Editing an antibody Fv against the toxin HicA

HicA is the toxin of a bacterial toxin–antitoxin pair. The site considered here spans helices and neighbouring loops, and mixes charged side chains with hydrophobic ones.

Target sequence: MPKLPILKPKDAIKRFQKLGFVKDRQTGSHVILYHMKTKQRATIPLHLKDLPKGTLKAILNQTGISVEEFISV

The binder was an antibody Fv, made of heavy and light variable domains.

Starting sequences: VH: EVQLVQSGAEVKKPGSSVKVSCKASGGTFKNFAFSWVRQAPGQGLEWMGVILLIYIATNYAQKFQGRVTITADESTSTAYMELSSLRSEDTAVYYCARFHDKRAYIFYWGQGTLVTVSS VL: NFMLTQPHSVSESPGKTVTISCTRSSGDDDIVGVQWYQQRPGSAPTTVIYENNKRPSGVPDRFSGSIDSSSNSASLTISGLKTEDEADYYCQSIDISAGSKVFGGGTKLTVL

The predicted pose of the binder on its target:
């Protein structure tokens, strides 16, 4: 199984944007990303220095994106 | 069970473009990622880019950024690779390759398409 | 990006064992997601190892793959060499930061 990288929140946002997600809105603590075609949403916390791998895995599970898809962009 | 059949060989002039097709049969077309890989005569394999069909998301090797476009047509189960501004060093066999969606990294390879760029 | 270095050629006698190395160039990241491809002359490549050490259906168990973290390298080992194993062999790894694939330069295996 491929390894998930350790990413800062902004780097995770960039990778979701490569997958076609766009910013829907941002609060002081989170960015909400949306994919127009798949209707998936991802909520990325902003107050962490690095996203723990468990947090990133949970986000991928909630959106339905596989680890393999996420690391291909 | 999965087969990839590519379009035939092409002879092109420098400065032109080529579009190679890769028709898939077997399996669910939408759940696959398609990579394009080339091999110049007597040389090794060189990765060009990928398309993730569910997301219509592409990623290209830096070397080909701006010259390569990878697309797909779900209705014909066909992936395409277009390379523009051709040069003699683009002479190569171009392969499409497909891996499983979420389960494994097993690549299925097309038979290859020779593109010759000569003046 | 990084480079994957393979020996240009290796040779060994039928029935013996050969190991082909694939070393990731210096950098901060580990070699990951290794696949191995066999290419006979005039043919498209075929996959013999995926996910570092797994064999696709139909690939004999005399083909094996491994990772050595200390040298940041992968190895393809072929035991009980047969003349039909004579081919070019390519490793491939993943550049996770770029989302790209990287191929080694290839190794020509001669079975004498």
């Amino acid at each position: 199984m491929p390894k998930l990288p350790i990413l800062k929140p902004k780097d995770a946002i960039k990778r979701f944007q490569k997958l076609g997600f766009v910013k829907d809105r941002q609060t002081g603590s989170h960015v909400i990303l949306y994919h127009m075609k798949t209707k998936q949403r991802a909520t990325i916390p902003l107050h962490l220095k690095d996203l723990p791998k468990g947090t990133l895995k949970a986000i991928l599970n909630q959106t339905g994106i596989s680890v393999e898809e996420f690391i291909s962009v | 069970e999965v087969q990839l059949v590519q379009s035939g060989a092409e002879v092109k002039k420098p400065g032109s473009s080529v579009k190679v097709s890769c028709k898939a049969s077997g399996g669910t077309f939408k759940n696959f990622a398609f990579s394009w890989v080339r091999q110049a005569p007597g040389q090794g394999l060189e990765w060009m880019g990928v398309i993730l069909l569910i997301y219509i998301a592409t990623n290209y090797a830096q070397k080909f950024q701006g010259r390569v476009t990878i697309t797909a047509d779900e209705s014909t189960s066909t992936a395409y690779m277009e390379l523009s501004s051709l040069r003699s060093e683009d002479t190569a066999v171009y392969y499409c390759a497909r891996f499983h969606d979420k389960r494994a990294y097993i690549f299925y390879w097309g038979q290859g398409t020779l593109v010759t760029v000569s003046s | 990006n990084f480079m994957l270095t393979q020996p240009h050629s290796v040779s060994e006698s039928p029935g013996k064992t050969v190991t082909i190395s694939c070393t990731r160039s210096s950098g901060d990241d580990d070699i990951v997601g290794v696949q191995w491809y066999q290419q006979r002359p005039g043919s498209a490549p075929t996959t013999v190892i995926y996910e570092n050490n797994k064999r696709p259906s139909g690939v004999p168990d005399r083909f094996s793959g491994s990772i050595d973290s200390s040298s940041n390298s992968a190895s393809l080992t072929i035991s009980g060499l047969k003349t039909e194993d004579e081919a070019d062999y390519y490793c491939q790894s993943i550049d996770i930061s770029a989302g790209s694939k990287v191929f080694g330069g290839g190794t020509k295996l001669t079975v004498l």

All structures and outcomes here were computed, and none was measured in an experiment. Each step made one edit to the parent sequence, meaning the best design up to that point. Residues are numbered sequentially along each chain rather than by an antibody scheme.

The first step was heavy N59L in CDR-H2, where the asparagine hydrogen-bonded to the backbone of target Ser72 and rested against Val73. The predicted grip on the target loosened, and the edit was dropped. The variant could not be placed reliably on HicA. Leucine is close to asparagine in size but has no side-chain amide, so the lost hydrogen bond was a likely cause.

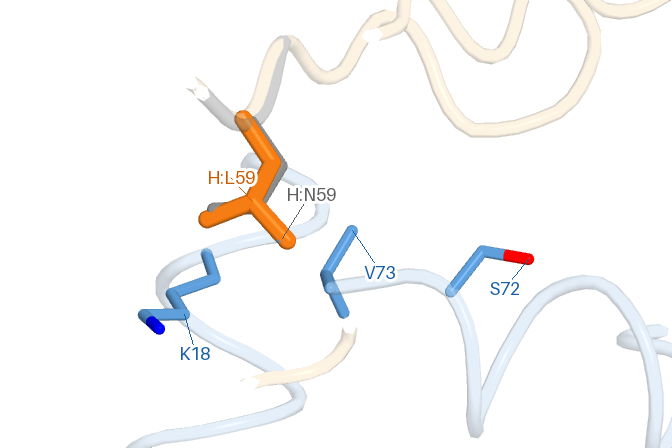
Heavy N59L laid onto the parent's pose, with the old side chain gray, the new one orange, and target Lys18, Ser72 and Val73 blue. Dashes in these pictures mark polar contacts in a single prediction; the discussion ignores those that don't recur across predictions.

Light D30R reversed the charge of a CDR-L1 aspartate that formed a salt bridge with target Lys3. The computed affinity roughly equalled that of the parent sequence, which was retained. Arginine found no lasting partner on the target, suggesting that this salt bridge had contributed little, although contacts also shifted elsewhere.

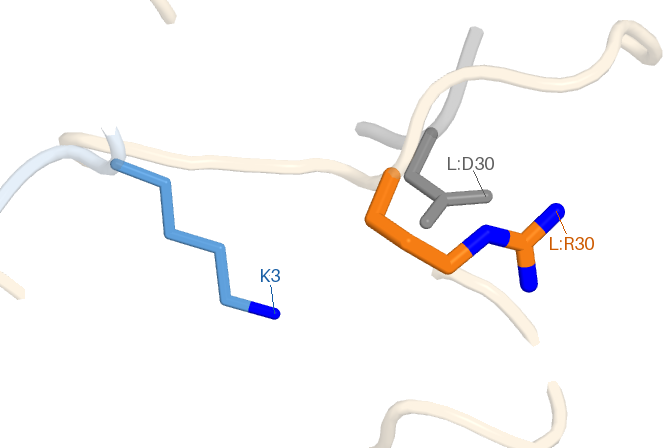
Light D30R beside target Lys3.

Heavy Y105P replaced a CDR-H3 tyrosine that lay against target Pro2. Given this edit, the binder was expected to bind much as before, so the parent sequence stood. The proline touched target Glu68 instead, apparently exchanging one contact for another of similar worth.

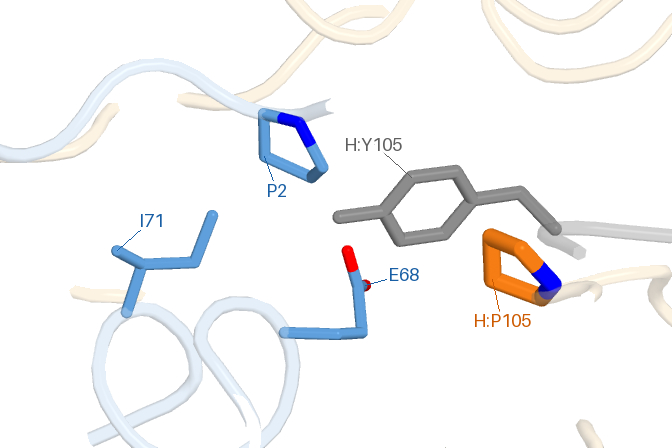
Heavy Y105P with target Pro2, Glu68 and Ile71.

Heavy L52Q changed a CDR-H2 leucine that packed against target Glu69 and Ser72. In short, the prediction was weaker binding, and leucine stayed. No dependable binding geometry emerged. Even polar residues offer carbon atoms for packing, and a polar amide may have suited that surface less well than leucine did.

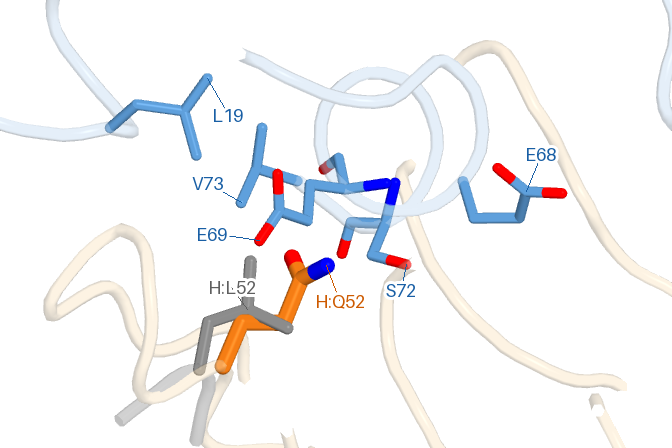
Heavy L52Q on the parent's pose, near target Leu19, Glu69 and Ser72.

The next step was heavy Y55N. This CDR-H2 tyrosine lay among target Leu19, Thr38, Ile65 and Glu69, and also hydrogen-bonded to Glu69. The modelled hold on HicA weakened, and the edit was set aside. The variant's position was uncertain, but asparagine was probably too small to cover the same surface or reach the glutamate.

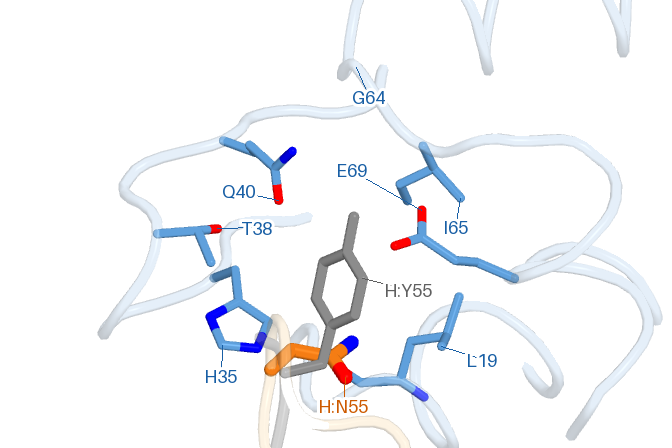
Heavy Y55N on the parent's pose, among target Leu19, Thr38, Ile65 and Glu69.

Heavy Y55T exchanged the same tyrosine for threonine, which also carries a hydroxyl. Its predicted affinity trailed that of the parent sequence, so tyrosine was kept. Again the complex could not be modelled with confidence. Together, the two edits suggested that a hydrogen-bonding group was insufficient here without the reach and breadth of the ring.

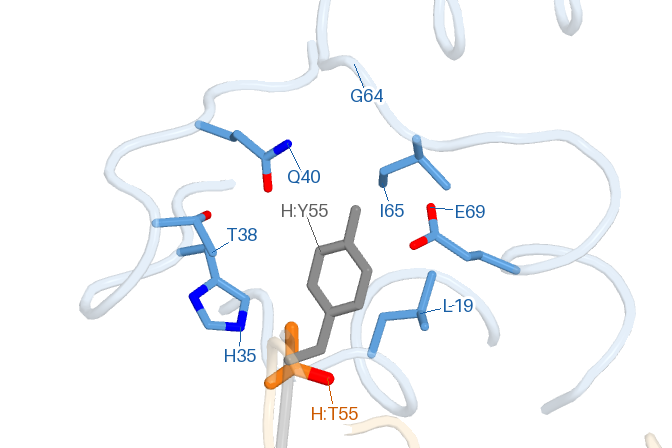
Heavy Y55T on the parent's pose, among target Leu19, Thr38, Ile65 and Glu69.

Heavy L52T returned to the leucine beside target Glu69 and Ser72. With threonine there, the binder was expected to bind less well, and the edit was discarded. It yielded no trustworthy contacts to inspect. Threonine and glutamine differ in shape but are both more polar than leucine, which pointed to a need for nonpolar packing.

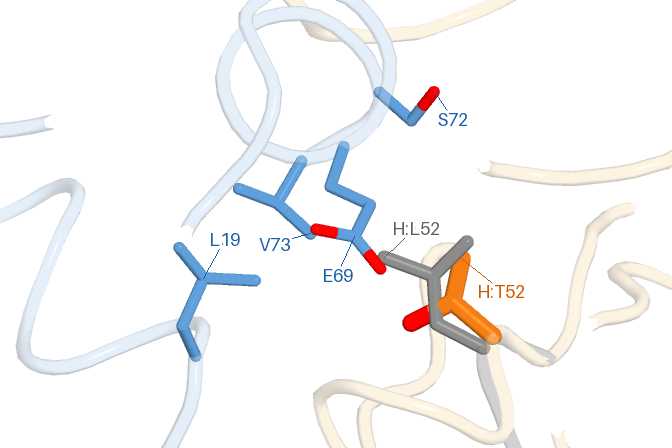
Heavy L52T on the parent's pose, near target Leu19, Glu69 and Ser72.

Light G99D added a side chain to a CDR-L3 glycine that only grazed target Ile71, Ser72 and Val73. The forecast came down to poorer binding, and glycine remained. The variant had no well-defined placement. Aspartate may have crowded the end of the target chain, or the loop may have needed a backbone conformation that glycine adopts more easily.

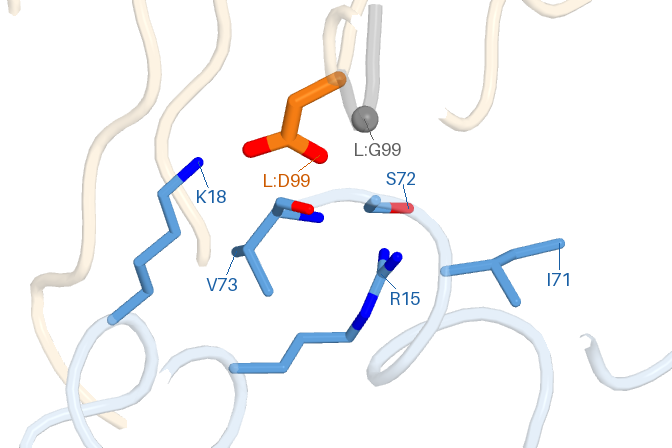
Light G99D on the parent's pose, facing target Ile71, Ser72 and Val73.

Heavy L53P altered a CDR-H2 leucine in marginal contact with target Lys37. The predicted grip tightened, and the variant became the parent sequence. The backbone at heavy Pro53 now hydrogen-bonded to that lysine. Proline restricts backbone rotation, so it plausibly held the loop with a carbonyl oxygen turned toward the target.

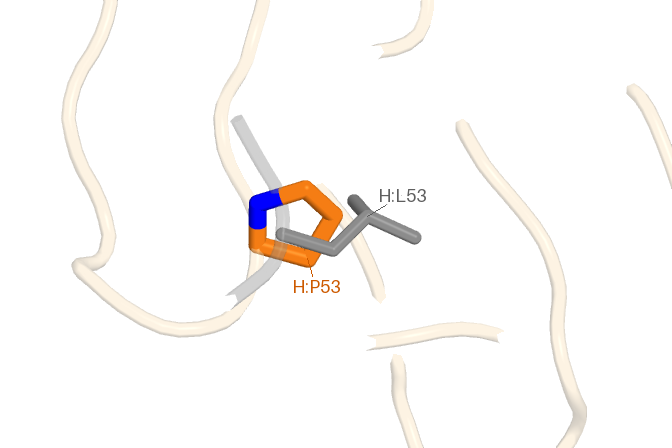
Heavy L53P, with no target residue near enough to be drawn.

Heavy A57I enlarged a CDR-H2 alanine that sat against target Leu19. The computed affinity fell far below that of the parent sequence, and the edit was rejected. No reliable pose was obtained. Isoleucine is chemically a good match for leucine, so the likelier difficulty was a space that fitted little more than a methyl group.

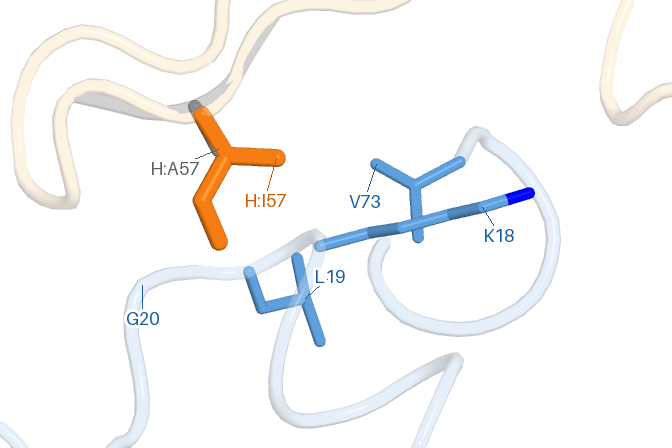
Heavy A57I on the parent's pose, next to target Lys18, Leu19 and Val73.

Heavy D101T replaced a CDR-H3 aspartate that had no consistent contact with the target. Given this edit, the binder was predicted to bind better, and it was carried forward alongside heavy L53P. The threonine packed against target Glu69 and hydrogen-bonded to it, while its backbone bonded to target Ser66. Elsewhere, light Lys101 gained a salt bridge to target Glu68, and heavy Lys102 stopped packing against target Ser66. Removing a negative charge probably let the loop settle beside these glutamates.

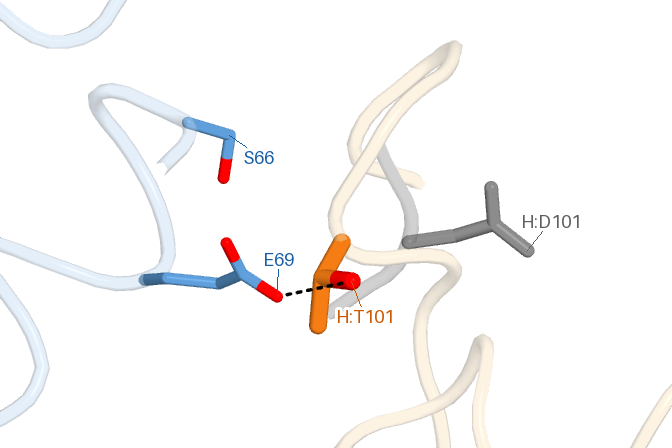
Heavy D101T with target Ser66 and Glu69.

Heavy A57K put a long, flexible, charged residue in place of the alanine against target Leu19. Put briefly, the prediction was much weaker binding, and alanine stayed. This variant could not be positioned with confidence either. Lysine and isoleucine differ chemically but both are larger than alanine, strengthening the inference that room was limited.

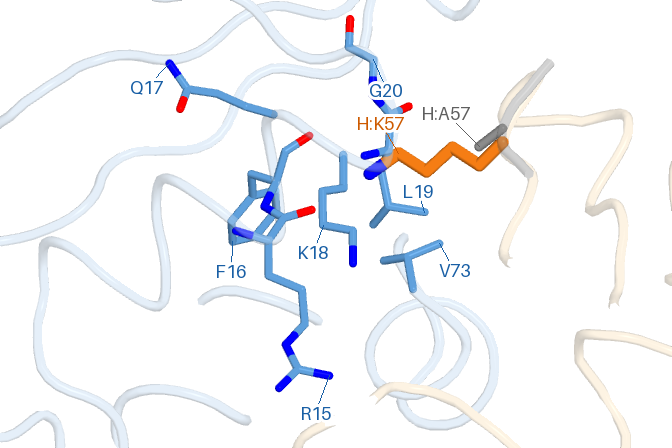
Heavy A57K on the parent's pose, near target Lys18, Leu19 and Gly20.

Heavy Y105P was then made in the current parent sequence, where the tyrosine lay against target Glu68. The modelled grip tightened greatly, and the edit was kept. Proline preserved that contact, while in CDR-H2 the backbones of heavy Ile54 and Tyr55 gained hydrogen bonds to target Lys37 and His35, respectively, and heavy Leu52 regained contact with target Ser72. The same edit had been neutral earlier, so its value appeared to depend on heavy L53P, D101T or both. Proline may have stabilised a loop shape that now seated the whole heavy domain better.

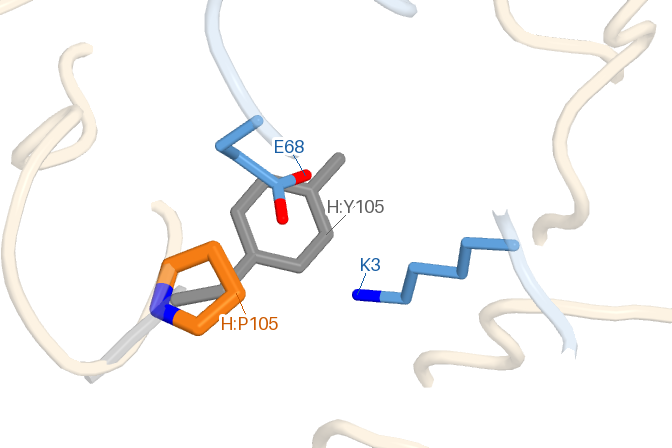
Heavy Y105P with target Lys3 and Glu68.

Heavy F99Y added a hydroxyl to a CDR-H3 phenylalanine resting on target Glu68. The predicted affinity fell short of that of the parent sequence, which was retained. Tyrosine kept the packing and added a hydrogen bond to target Ser72, but light Glu51 lost its salt bridge to target Lys3. Accommodating the hydroxyl may have shifted the interface at a cost greater than the new bond repaid.

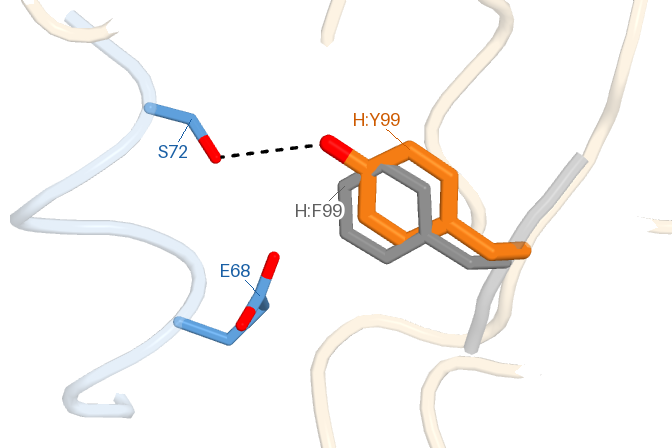
Heavy F99Y with target Glu68 and Ser72.

Heavy T101L replaced the threonine that bonded to target Ser66 and Glu69. With leucine, the binder was expected to bind about equally well, and threonine stayed. Leucine kept the backbone bond to target Ser66 and the packing against Glu69, but lost the hydrogen bond to that glutamate. The earlier gain at this position therefore probably owed more to removing aspartate than to supplying a hydroxyl.

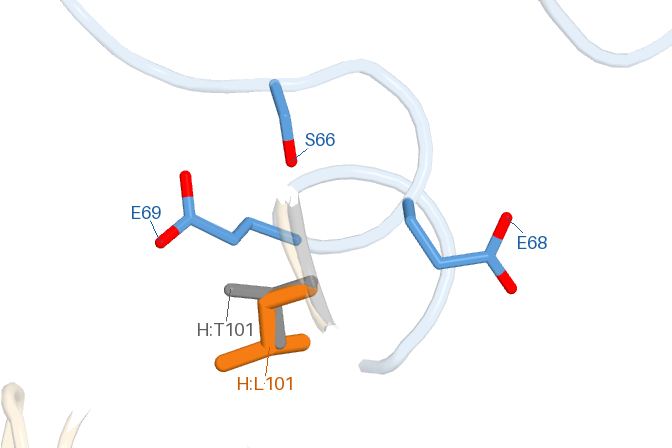
Heavy T101L with target Ser66, Glu68 and Glu69.

Light S97E placed a negative charge on a CDR-L3 position where serine just brushed target Arg15. The computed verdict was essentially no change in binding, and the edit was not adopted. Glutamate likewise made only glancing contact. Opposite charges need not pair, and these may have remained largely surrounded by water.

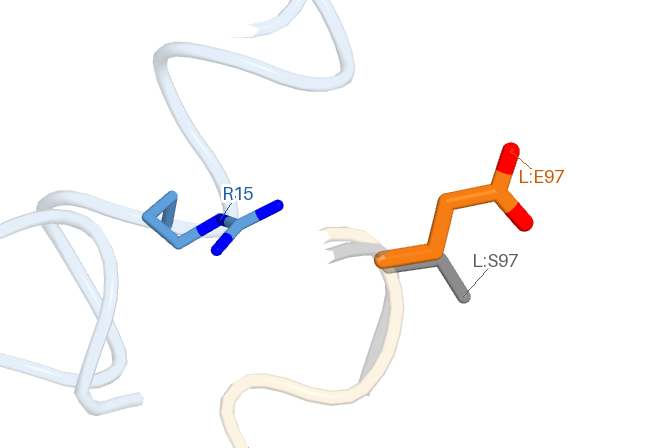
Light S97E beside target Arg15.

Heavy I56V shortened a CDR-H2 isoleucine that leaned on target Lys37. The predicted grip neither tightened nor loosened appreciably, leaving the parent sequence in place. Valine touched the same lysine, and heavy Lys102 picked up packing against target Glu69. The extra carbon of isoleucine seemed dispensable.

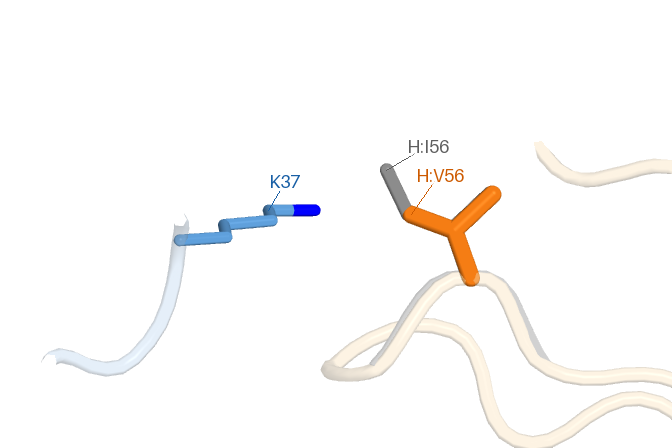
Heavy I56V beside target Lys37.

The best design overall carried heavy L53P/D101T/Y105P with an unchanged light chain. It was predicted to bind far better than the starting design, and its interface was modelled with confidence.

Final sequences: VH: EVQLVQSGAEVKKPGSSVKVSCKASGGTFKNFAFSWVRQAPGQGLEWMGVILPIYIATNYAQKFQGRVTITADESTSTAYMELSSLRSEDTAVYYCARFHTKRAPIFYWGQGTLVTVSS VL: NFMLTQPHSVSESPGKTVTISCTRSSGDDDIVGVQWYQQRPGSAPTTVIYENNKRPSGVPDRFSGSIDSSSNSASLTISGLKTEDEADYYCQSIDISAGSKVFGGGTKLTVL

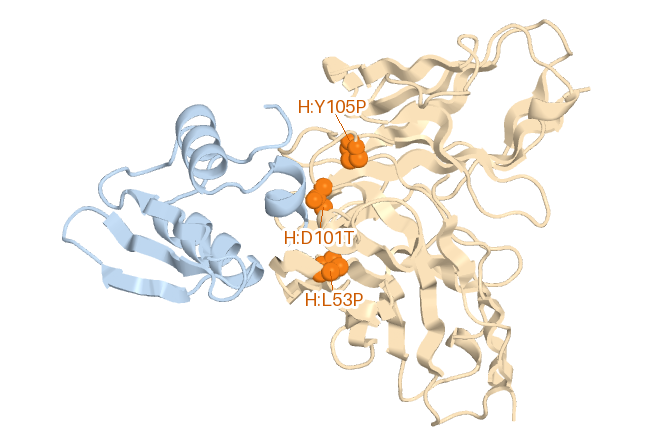
The whole final complex, with HicA pale blue, the binder pale orange, and side chains that differ from the start as orange spheres.

The predictions favoured an interface carried mainly by the heavy chain. In CDR-H2, they preferred nonpolar Leu52 against target Glu69 and Ser72, aromatic Tyr55 across the patch around target Leu19 and Ile65, small Ala57 beside target Leu19, and the amide of Asn59 at the backbone of target Ser72. Heavy Pro53 suited backbone bonding to target Lys37, while isoleucine or valine served at heavy position 56.

Facing target Glu68 and Glu69, the predictions favoured uncharged threonine or leucine at heavy position 101, phenylalanine over tyrosine at heavy 99, and proline at heavy 105 once the other retained edits were present. Light positions 30 and 97 tolerated the charge changes tried, whereas light 99 preferred glycine to aspartate. The changes to avoid were bulk at heavy 57 above all, then polar replacements at heavy 52, small ones at heavy 55, loss of the amide at heavy 59, and aspartate at heavy 101 beside the target's acidic helix.